Q: What chemical problem does this site pose?

A: The target, citrate lyase holo-[acyl-carrier protein] synthase from Carnobacteriaceae, mixes greasy patches with acidic and basic side chains. A binder must cover the former without burying unpartnered charges. The structures and binding effects here are model predictions, and experiments might disagree.

Q: Take these sequences, with a helical minibinder as the first running best.

Target: MDLFNSGKHVSLEEVLENREKRAFFQQKLLERYSGSLVSFNCNIPGPIKNNPMIKQIFDVGKSALMIKLRENKVNVLMSKEWDNVTGPELFLVADIRPSKLKKLTVQIEETTLGRLFDMDVLFKETTEQIRSVNRQELGLPVRKCFVCEDEAKNCGRSRKHSLEEIFHSINKMLEQEETVLY

Starting binder: MSLRILELLNEIRQLREESKSEVIKQELKEAEEGAEENILGYEFDSDDEETLKEVAEALAEKIKEVKAEQ

Backbone model:
């Protein structure tokens, strides 16, 4: 299976450094804008985090988000994209309550390709504290595994499925999406 | 927790460079590879702070082990 074998192998250091840069940028955005932040990246297993296929997956998620926001007449205050070796990312601040925004992003995450989307919703809970909205505080189900009916975190930590099985499942999702949409 | 892991990885690399024991060098290499697999290799969501904490604890414990042997 040659899925996702084109591109640079990112290091653990690069991923961790990017996580720090992301956290800092999220803080700066919520200091500047009065709203709720979507921080979106693709959840792609393996050491290759950016290539043309991953960018296509990202673009599908971005389009789905913009359509969802437009359908709900949500005012977008700012939007910024990163395109790093660690993967494409979208940062978007919207004038909407955090819980309502989280319900919209979860709807996107539950579509055919939605398991590949990691759409965090962050907001300023106090003047000094930023927090993510979690699914459980809204009574929403946790994310499912790529391969089976178990929770994604359980399968990931136990390494229940091989990378080959996971990539096969992702390929099926991509084929199904193309058939339905195009 | 990402900064903490980065600091621990730097320490792992320094201990590996300084060690004269091939057994210890291999153990330190395996600790780094384990951290890499947990964060890069599987279903790791961006908000999974519990996994990051566990990785940091495992690295810190290996460092403590190696220093006690020296």

What does mutating the binder with Asp48Trp + Leu52Glu do?

A: Asp48, in the binder's loop, rests against target Lys153 and forms a salt bridge with Arg157; Leu52, in helix 3, grazes target Leu16 and Arg19. The pair is predicted to be harmful. Trp48 lies against Leu16 and Arg19 instead, while Glu52 adds little. Giving up an acid beside basic residues may be the cost.

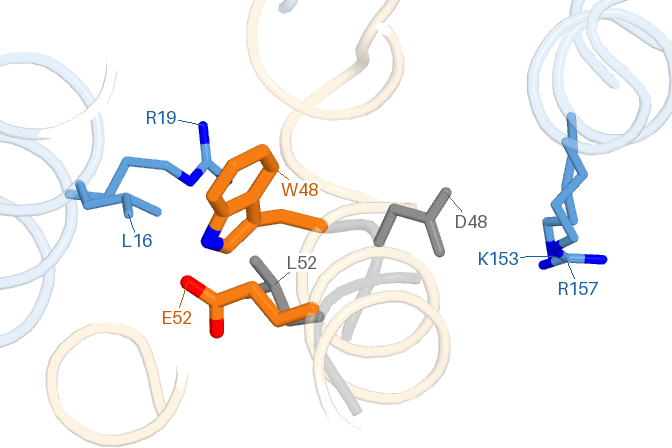
Asp48Trp + Leu52Glu near target Leu16, Arg19, Lys153 and Arg157, with old side chains gray, new ones orange and target residues blue. Only one of the repeated predictions is pictured each time, with dashes for its possible hydrogen bonds; some don't hold up in repeat predictions, and the text doesn't count them.

Q: What about Ser2Ala + Arg13Tyr + Glu43His + Asp47Lys?

A: In helix 1, Ser2 touches target Leu16 and Glu20, and Arg13 pairs with target Glu13. In the loop, Glu43 meets target Cys145 and Phe146, and Asp47 sits near target Asp120. Computed binding goes down sharply. Tyr13 loses contact, His43 moves to target Gly156 and Ile166, and Lys47 gains hydrogen bonds. Binder Asp45 loses its salt bridge to target Arg143, so loop rearrangement may contribute.

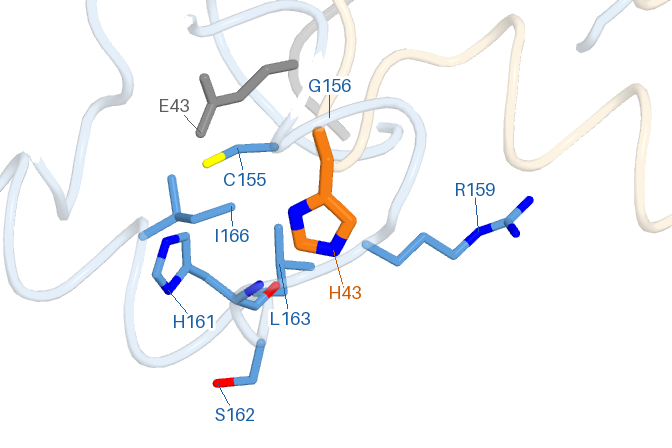
Glu43His with target Gly156, Arg159 and Ile166.

Q: And Glu36Asp + Asn38Pro + Phe44Met?

A: On helix 2, Glu36 touches target Leu12 and Asn38 hydrogen-bonds to Arg159; the loop's Phe44 leans on target Arg19. This variant is predicted to be harmful. Asp36 and Met44 hardly reach their partners, and Pro38 touches Arg159 without the hydrogen bond. Proline may also strain the helix.

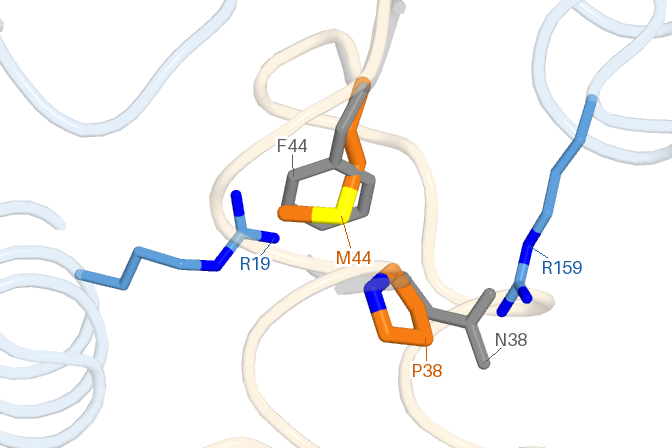
Phe44Met + Asn38Pro with target Arg19 and Arg159.

Q: How does Leu9Ile + Arg13Gln + Leu52Ile fare?

A: Leu9 sits against target Leu12, Arg13 pairs with target Glu13, and Leu52 is peripheral. Computed binding goes down. Ile52 gains target Arg19, but neither Ile9 nor Gln13 holds a steady contact, which probably loosens helix 1.

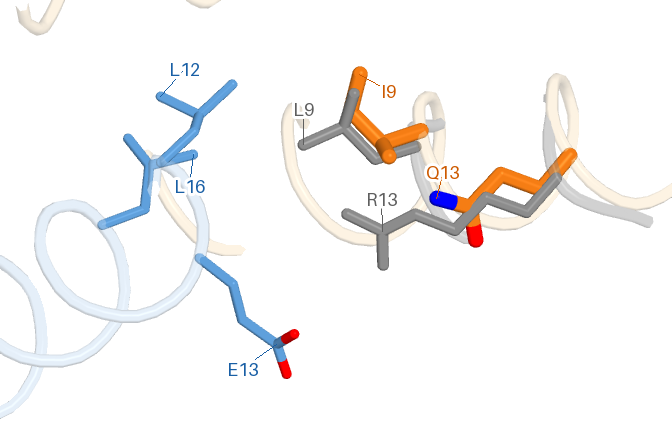
Leu9Ile + Arg13Gln with target Leu12, Glu13 and Leu16.

Q: What follows from Leu3Lys + Ile24Ala + Glu43Asp?

A: Leu3 meets target Glu20 through packing and a backbone hydrogen bond, Ile24 has no steady target contact, and Glu43 touches target Cys145 and Phe146. The combination is predicted to be harmless, with no clear gain, so the running best stays. Lys3 keeps the backbone bond, and Asp43 withdraws from both partners, suggesting that Glu43's packing is dispensable.

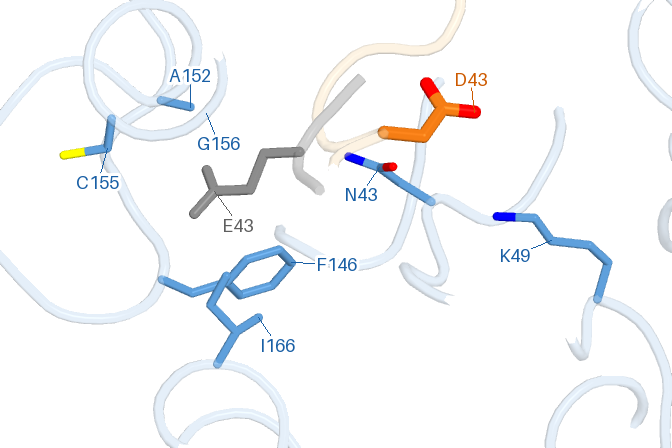
Glu43Asp with target Asn43, Lys49 and Phe146.

Q: What of Ile39Glu + Leu40Ala + Tyr42Trp, all in helix 2?

A: Ile39 touches target Leu12. Leu40 covers target Val15 and hydrogen-bonds through its backbone to Gly46 and Lys49, while Tyr42 lies against target Gly156 and Arg159. The prediction is that this is harmful. Ala40 and Trp42 make only glancing contacts, and Glu39 puts a charge against Leu12 and Val15, probably a poor match for greasy side chains.

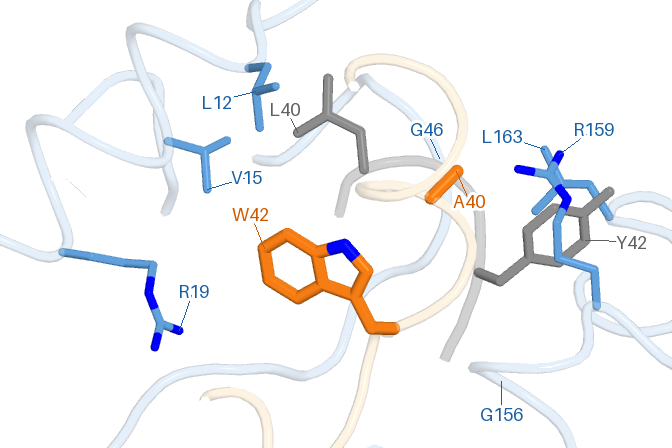
Leu40Ala + Tyr42Trp with target Val15, Gly46, Gly156 and Arg159.

Q: What happens with Gly34Glu + Asn38Ser + Phe44Gln?

A: Gly34, in helix 2, brushes target Arg159, Asn38 hydrogen-bonds to it, and Phe44 touches target Arg19. Computed binding goes up, and this becomes the running best. Glu34 forms a salt bridge with Arg159, and Ser38 keeps the hydrogen bond. Gln44 nestles against target Cys145, Phe146 and Ala152, bonding to Phe146's backbone and, through its own backbone, to target Asn43. Either new anchor could explain the gain.

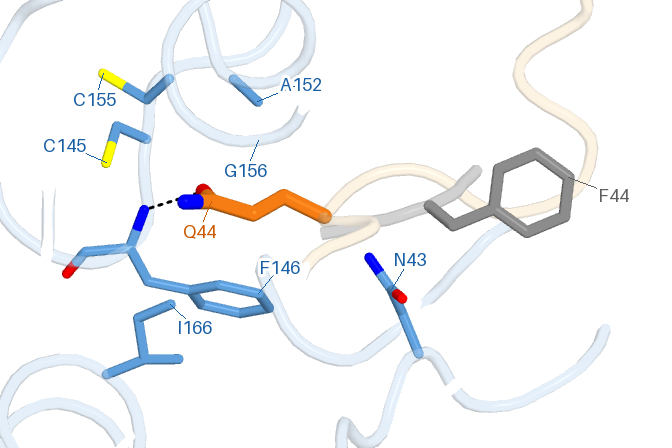
Phe44Gln with target Asn43, Cys145, Phe146 and Ala152.

Q: From there, what does Leu6Glu + Leu9Ile + Asp48Ser do?

A: Leu6 spans target Glu13, Leu16 and Glu17, Leu9 touches target Leu12 and Glu13, and Asp48 pairs with target Arg157. The variant is predicted to be very harmful. No reliable binding arrangement emerges, so the new contacts are unknown. An acid placed between target glutamates is one plausible cause.

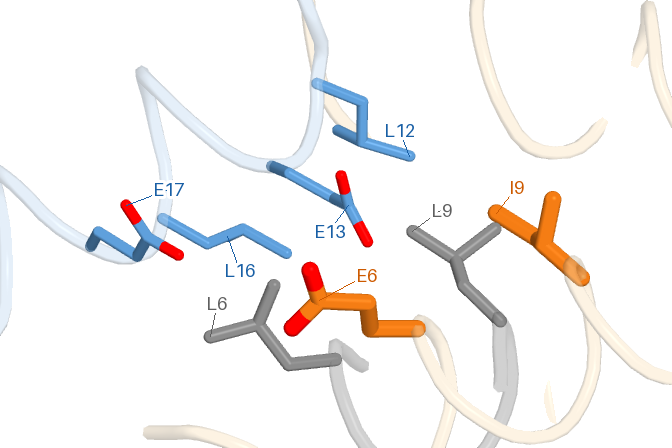
Leu6Glu + Leu9Ile with target Leu12, Glu13, Leu16 and Glu17.

Q: And Ile39Leu + Leu40Ala + Gln44Asn + Thr51Asn?

A: Ile39 and Leu40 cover target Leu12 and Val15, Gln44 sits against target Phe146, and Thr51, in helix 3, skims target Arg157. Computed binding goes down steeply. The binder shifts: Leu39 keeps Leu12, but Ala40 loses contact, and Asn44 bonds through its backbone to target Asn41 instead. Shortening side chains 40 and 44 together probably removes important anchors.

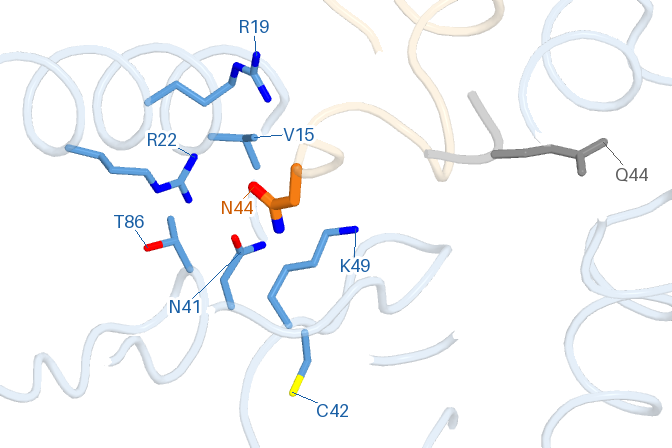
Gln44Asn, with the old binder laid onto the new pose, near target Arg19, Asn41 and Lys49.

Q: How about Leu3Asn + Glu37Phe + Thr51Ile?

A: Leu3's backbone bonds to target Glu20, Glu37 forms a salt bridge with target Arg159, and Thr51 is marginal. These mutations are predicted to be harmful together. Phe37 lies on target Arg159 and Leu163, while Asn3 and Ile51 make little contact. Binder Ser38 loses its bond to Arg159, so the ring may disturb its neighbors.

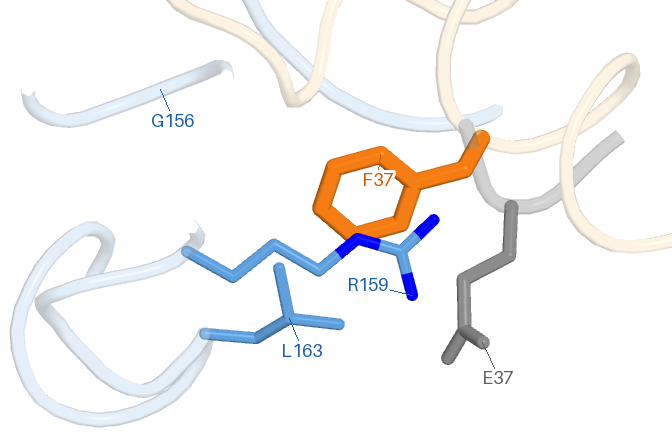
Glu37Phe with target Gly156, Arg159 and Leu163.

Q: What comes of Leu3Lys + Glu37Leu + Leu40Ile + Gly41Ile?

A: Leu3 bonds to target Glu20, Glu37 pairs with target Arg159, and Leu40 holds target Val15 and Gly46. Gly41 only skirts target Pro45, Gly46 and Leu163. This set is predicted to be helpful and is carried forward. Ile40 covers target Val10, Leu12 and Val15; Ile41 takes over the backbone bond to Gly46 and packs against Pro47 and Leu163. Lys3 contributes little contact, and Leu37 rests on Arg159. Fuller hydrophobic packing is the likely benefit, and Glu37's salt bridge appears expendable.

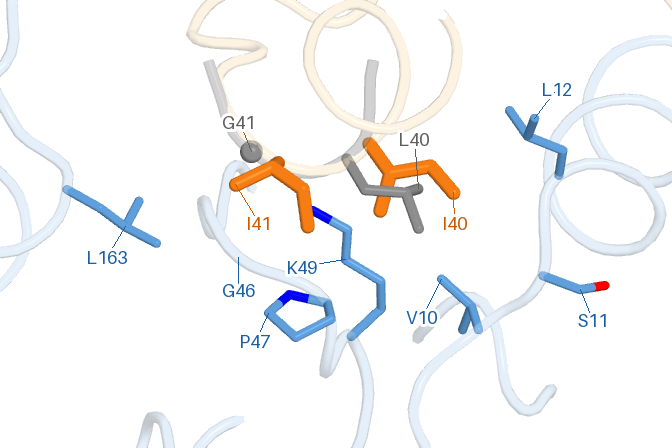
Leu40Ile + Gly41Ile with target Val10, Leu12, Gly46, Pro47 and Leu163.

Q: What does Ser2Asn + Tyr42His + Asp45Gly + Asp48Phe do?

A: Ser2 touches target Leu16 and Glu20, and Tyr42 covers target Arg159 and Leu163. Asp45 and Asp48 both meet target Lys153, with Asp48 also pairing with Arg157. Computed binding goes down. Asn2 adds a hydrogen bond to Glu20, but His42 loses Leu163, Gly45 makes little contact, and Phe48 turns to target Arg19. Lost packing and lost acids may both matter.

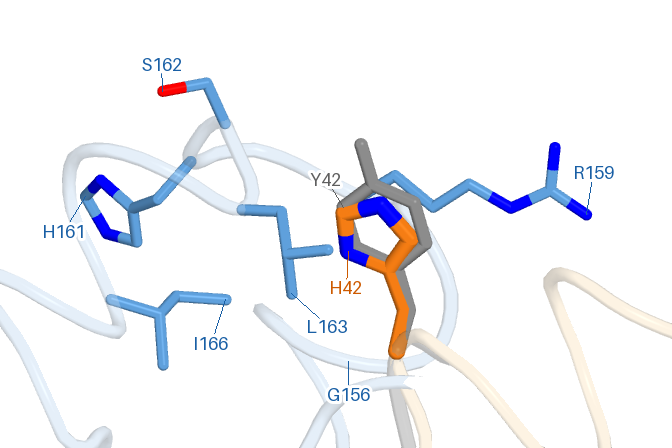
Tyr42His with target Gly156, Arg159 and Leu163.

Q: And Lys3Arg + Glu49Arg?

A: Lys3 scarcely meets target Glu20, and Glu49, in helix 3, scarcely meets target Arg19. The pair is predicted to be harmless but no improvement, and is not kept. Arg3 bonds to Glu20 through its backbone, while Arg49 grazes target Ser132. Both side chains seem peripheral.

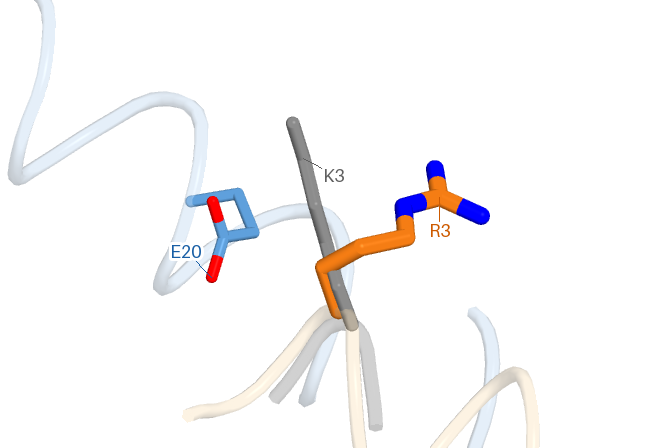
Lys3Arg with target Glu20.

Q: How does Leu9Phe + Glu34Tyr turn out?

A: Leu9 touches target Leu12, and Glu34 pairs with target Arg159. Computed binding goes down. Phe9 still reaches Leu12, whereas Tyr34 only brushes Arg159. The missing salt bridge is the visible loss, though a poorer fit at position 9 remains possible.

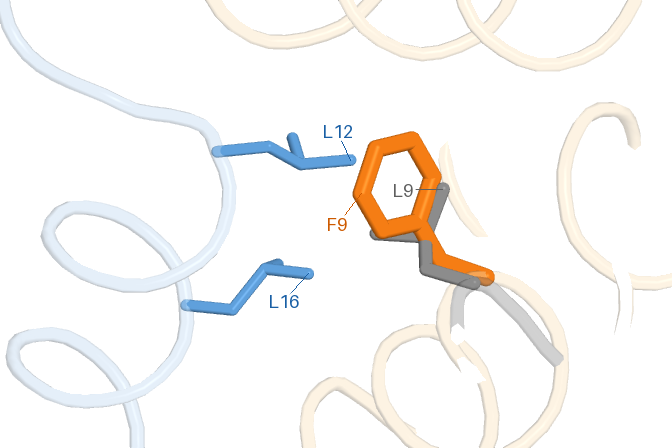
Leu9Phe with target Leu12 and Leu16.

Q: What about Glu50Arg + Leu52Ser?

A: On helix 3, Glu50 lightly touches target Arg157, and Leu52 leans on target Arg19. Computed binding is about unchanged, so the running best stays. Arg50 lies against Arg157 despite their like charges, and Ser52 largely releases Arg19. This edge may be exposed enough for water to screen the repulsion.

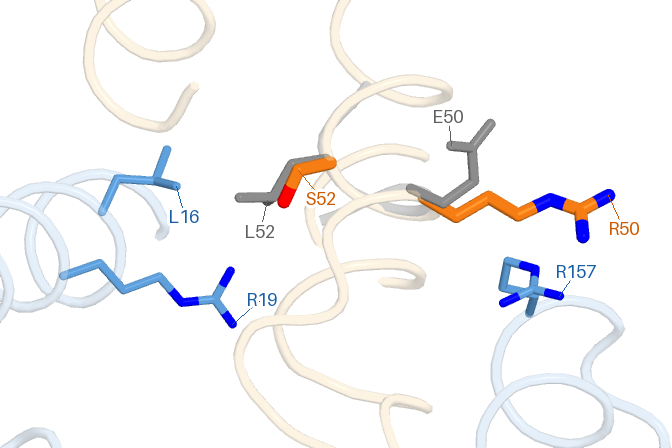
Glu50Arg + Leu52Ser with target Leu16, Arg19 and Arg157.

Q: What is the effect of Ile41Thr + Tyr42Asn + Asp45Tyr?

A: Ile41 covers target Gly46, Pro47 and Leu163, Tyr42 covers target Arg159 and Leu163, and Asp45 meets target Lys153. The variant is predicted to be severely harmful. Thr41 keeps the backbone bond and Leu163 but loses the other packing, while Asn42 and Tyr45 hardly engage. Smaller, polar residues at 41 and 42 probably leave the hydrophobic patch poorly covered.

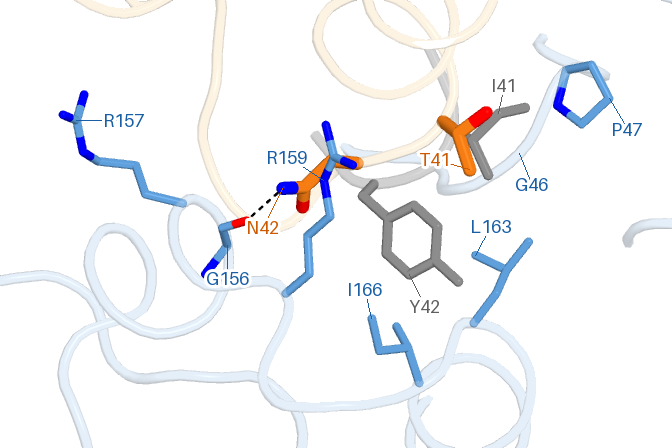
Ile41Thr + Tyr42Asn with target Gly46, Pro47, Arg159 and Leu163.

Q: And Glu32Val + Glu43Gln?

A: Glu32, in helix 2, grazes target Leu12, and Glu43 now forms a salt bridge with target Arg19. Computed binding goes up, and both mutations are kept. Val32 still only grazes Leu12, and Gln43 gives up the bridge for faint contact with target Asn43 and Pro45. Binder Ser2 gains a hydrogen bond to Arg19, but the contacts do not clearly explain the improvement.

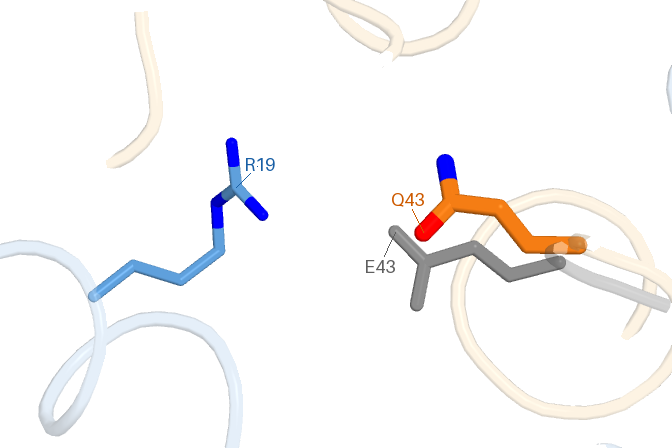
Glu43Gln with target Arg19.

Q: Which design is best overall?

A: That last variant, whose predicted binding is far better than the start's, with a confidently modelled interface. It carries Leu3Lys + Glu32Val + Gly34Glu + Glu37Leu + Asn38Ser + Leu40Ile + Gly41Ile + Glu43Gln + Phe44Gln.

Final binder: MSKRILELLNEIRQLREESKSEVIKQELKEAVEEAELSIIIYQQDSDDEETLKEVAEALAEKIKEVKAEQ

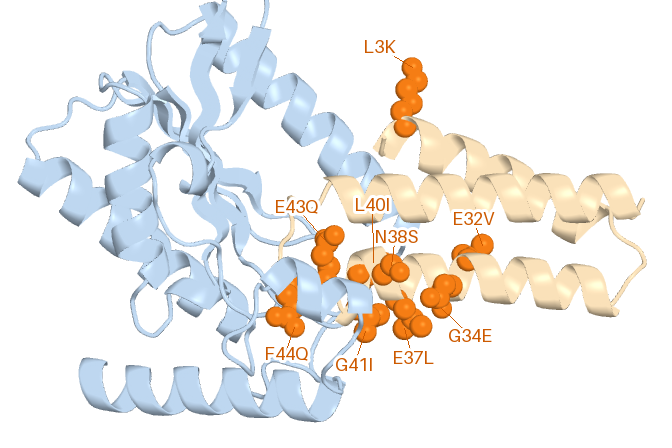
The final complex, with the target pale blue, the binder pale orange and side chains that differ from the start as orange spheres.

Q: What does this target want from a binder?

A: Mutations always came in groups, so single preferences are inferences. The predictions favor a hydrophobic center: binder Ile40 over target Val10, Leu12 and Val15, Ile41 over target Pro47 and Leu163, and Tyr42 across target Arg159 and Leu163. They also favor leucines at binder positions 6 and 9, against the target helix bearing Leu12 and Leu16.

Around that center, they favor polar partners: binder Glu34 and Ser38 for target Arg159, Gln44 reaching target Phe146's backbone, and Asp45 and Asp48 beside target Lys153 and Arg157. Binder positions 3, 49 and 50 look tolerant, and positions 37 and 43 need no acid.

The predictions argue against shrinking binder residues 40, 41 or 44, replacing Tyr42 or Asp48, and putting acids at 6 or 39, where the binder meets greasy target side chains.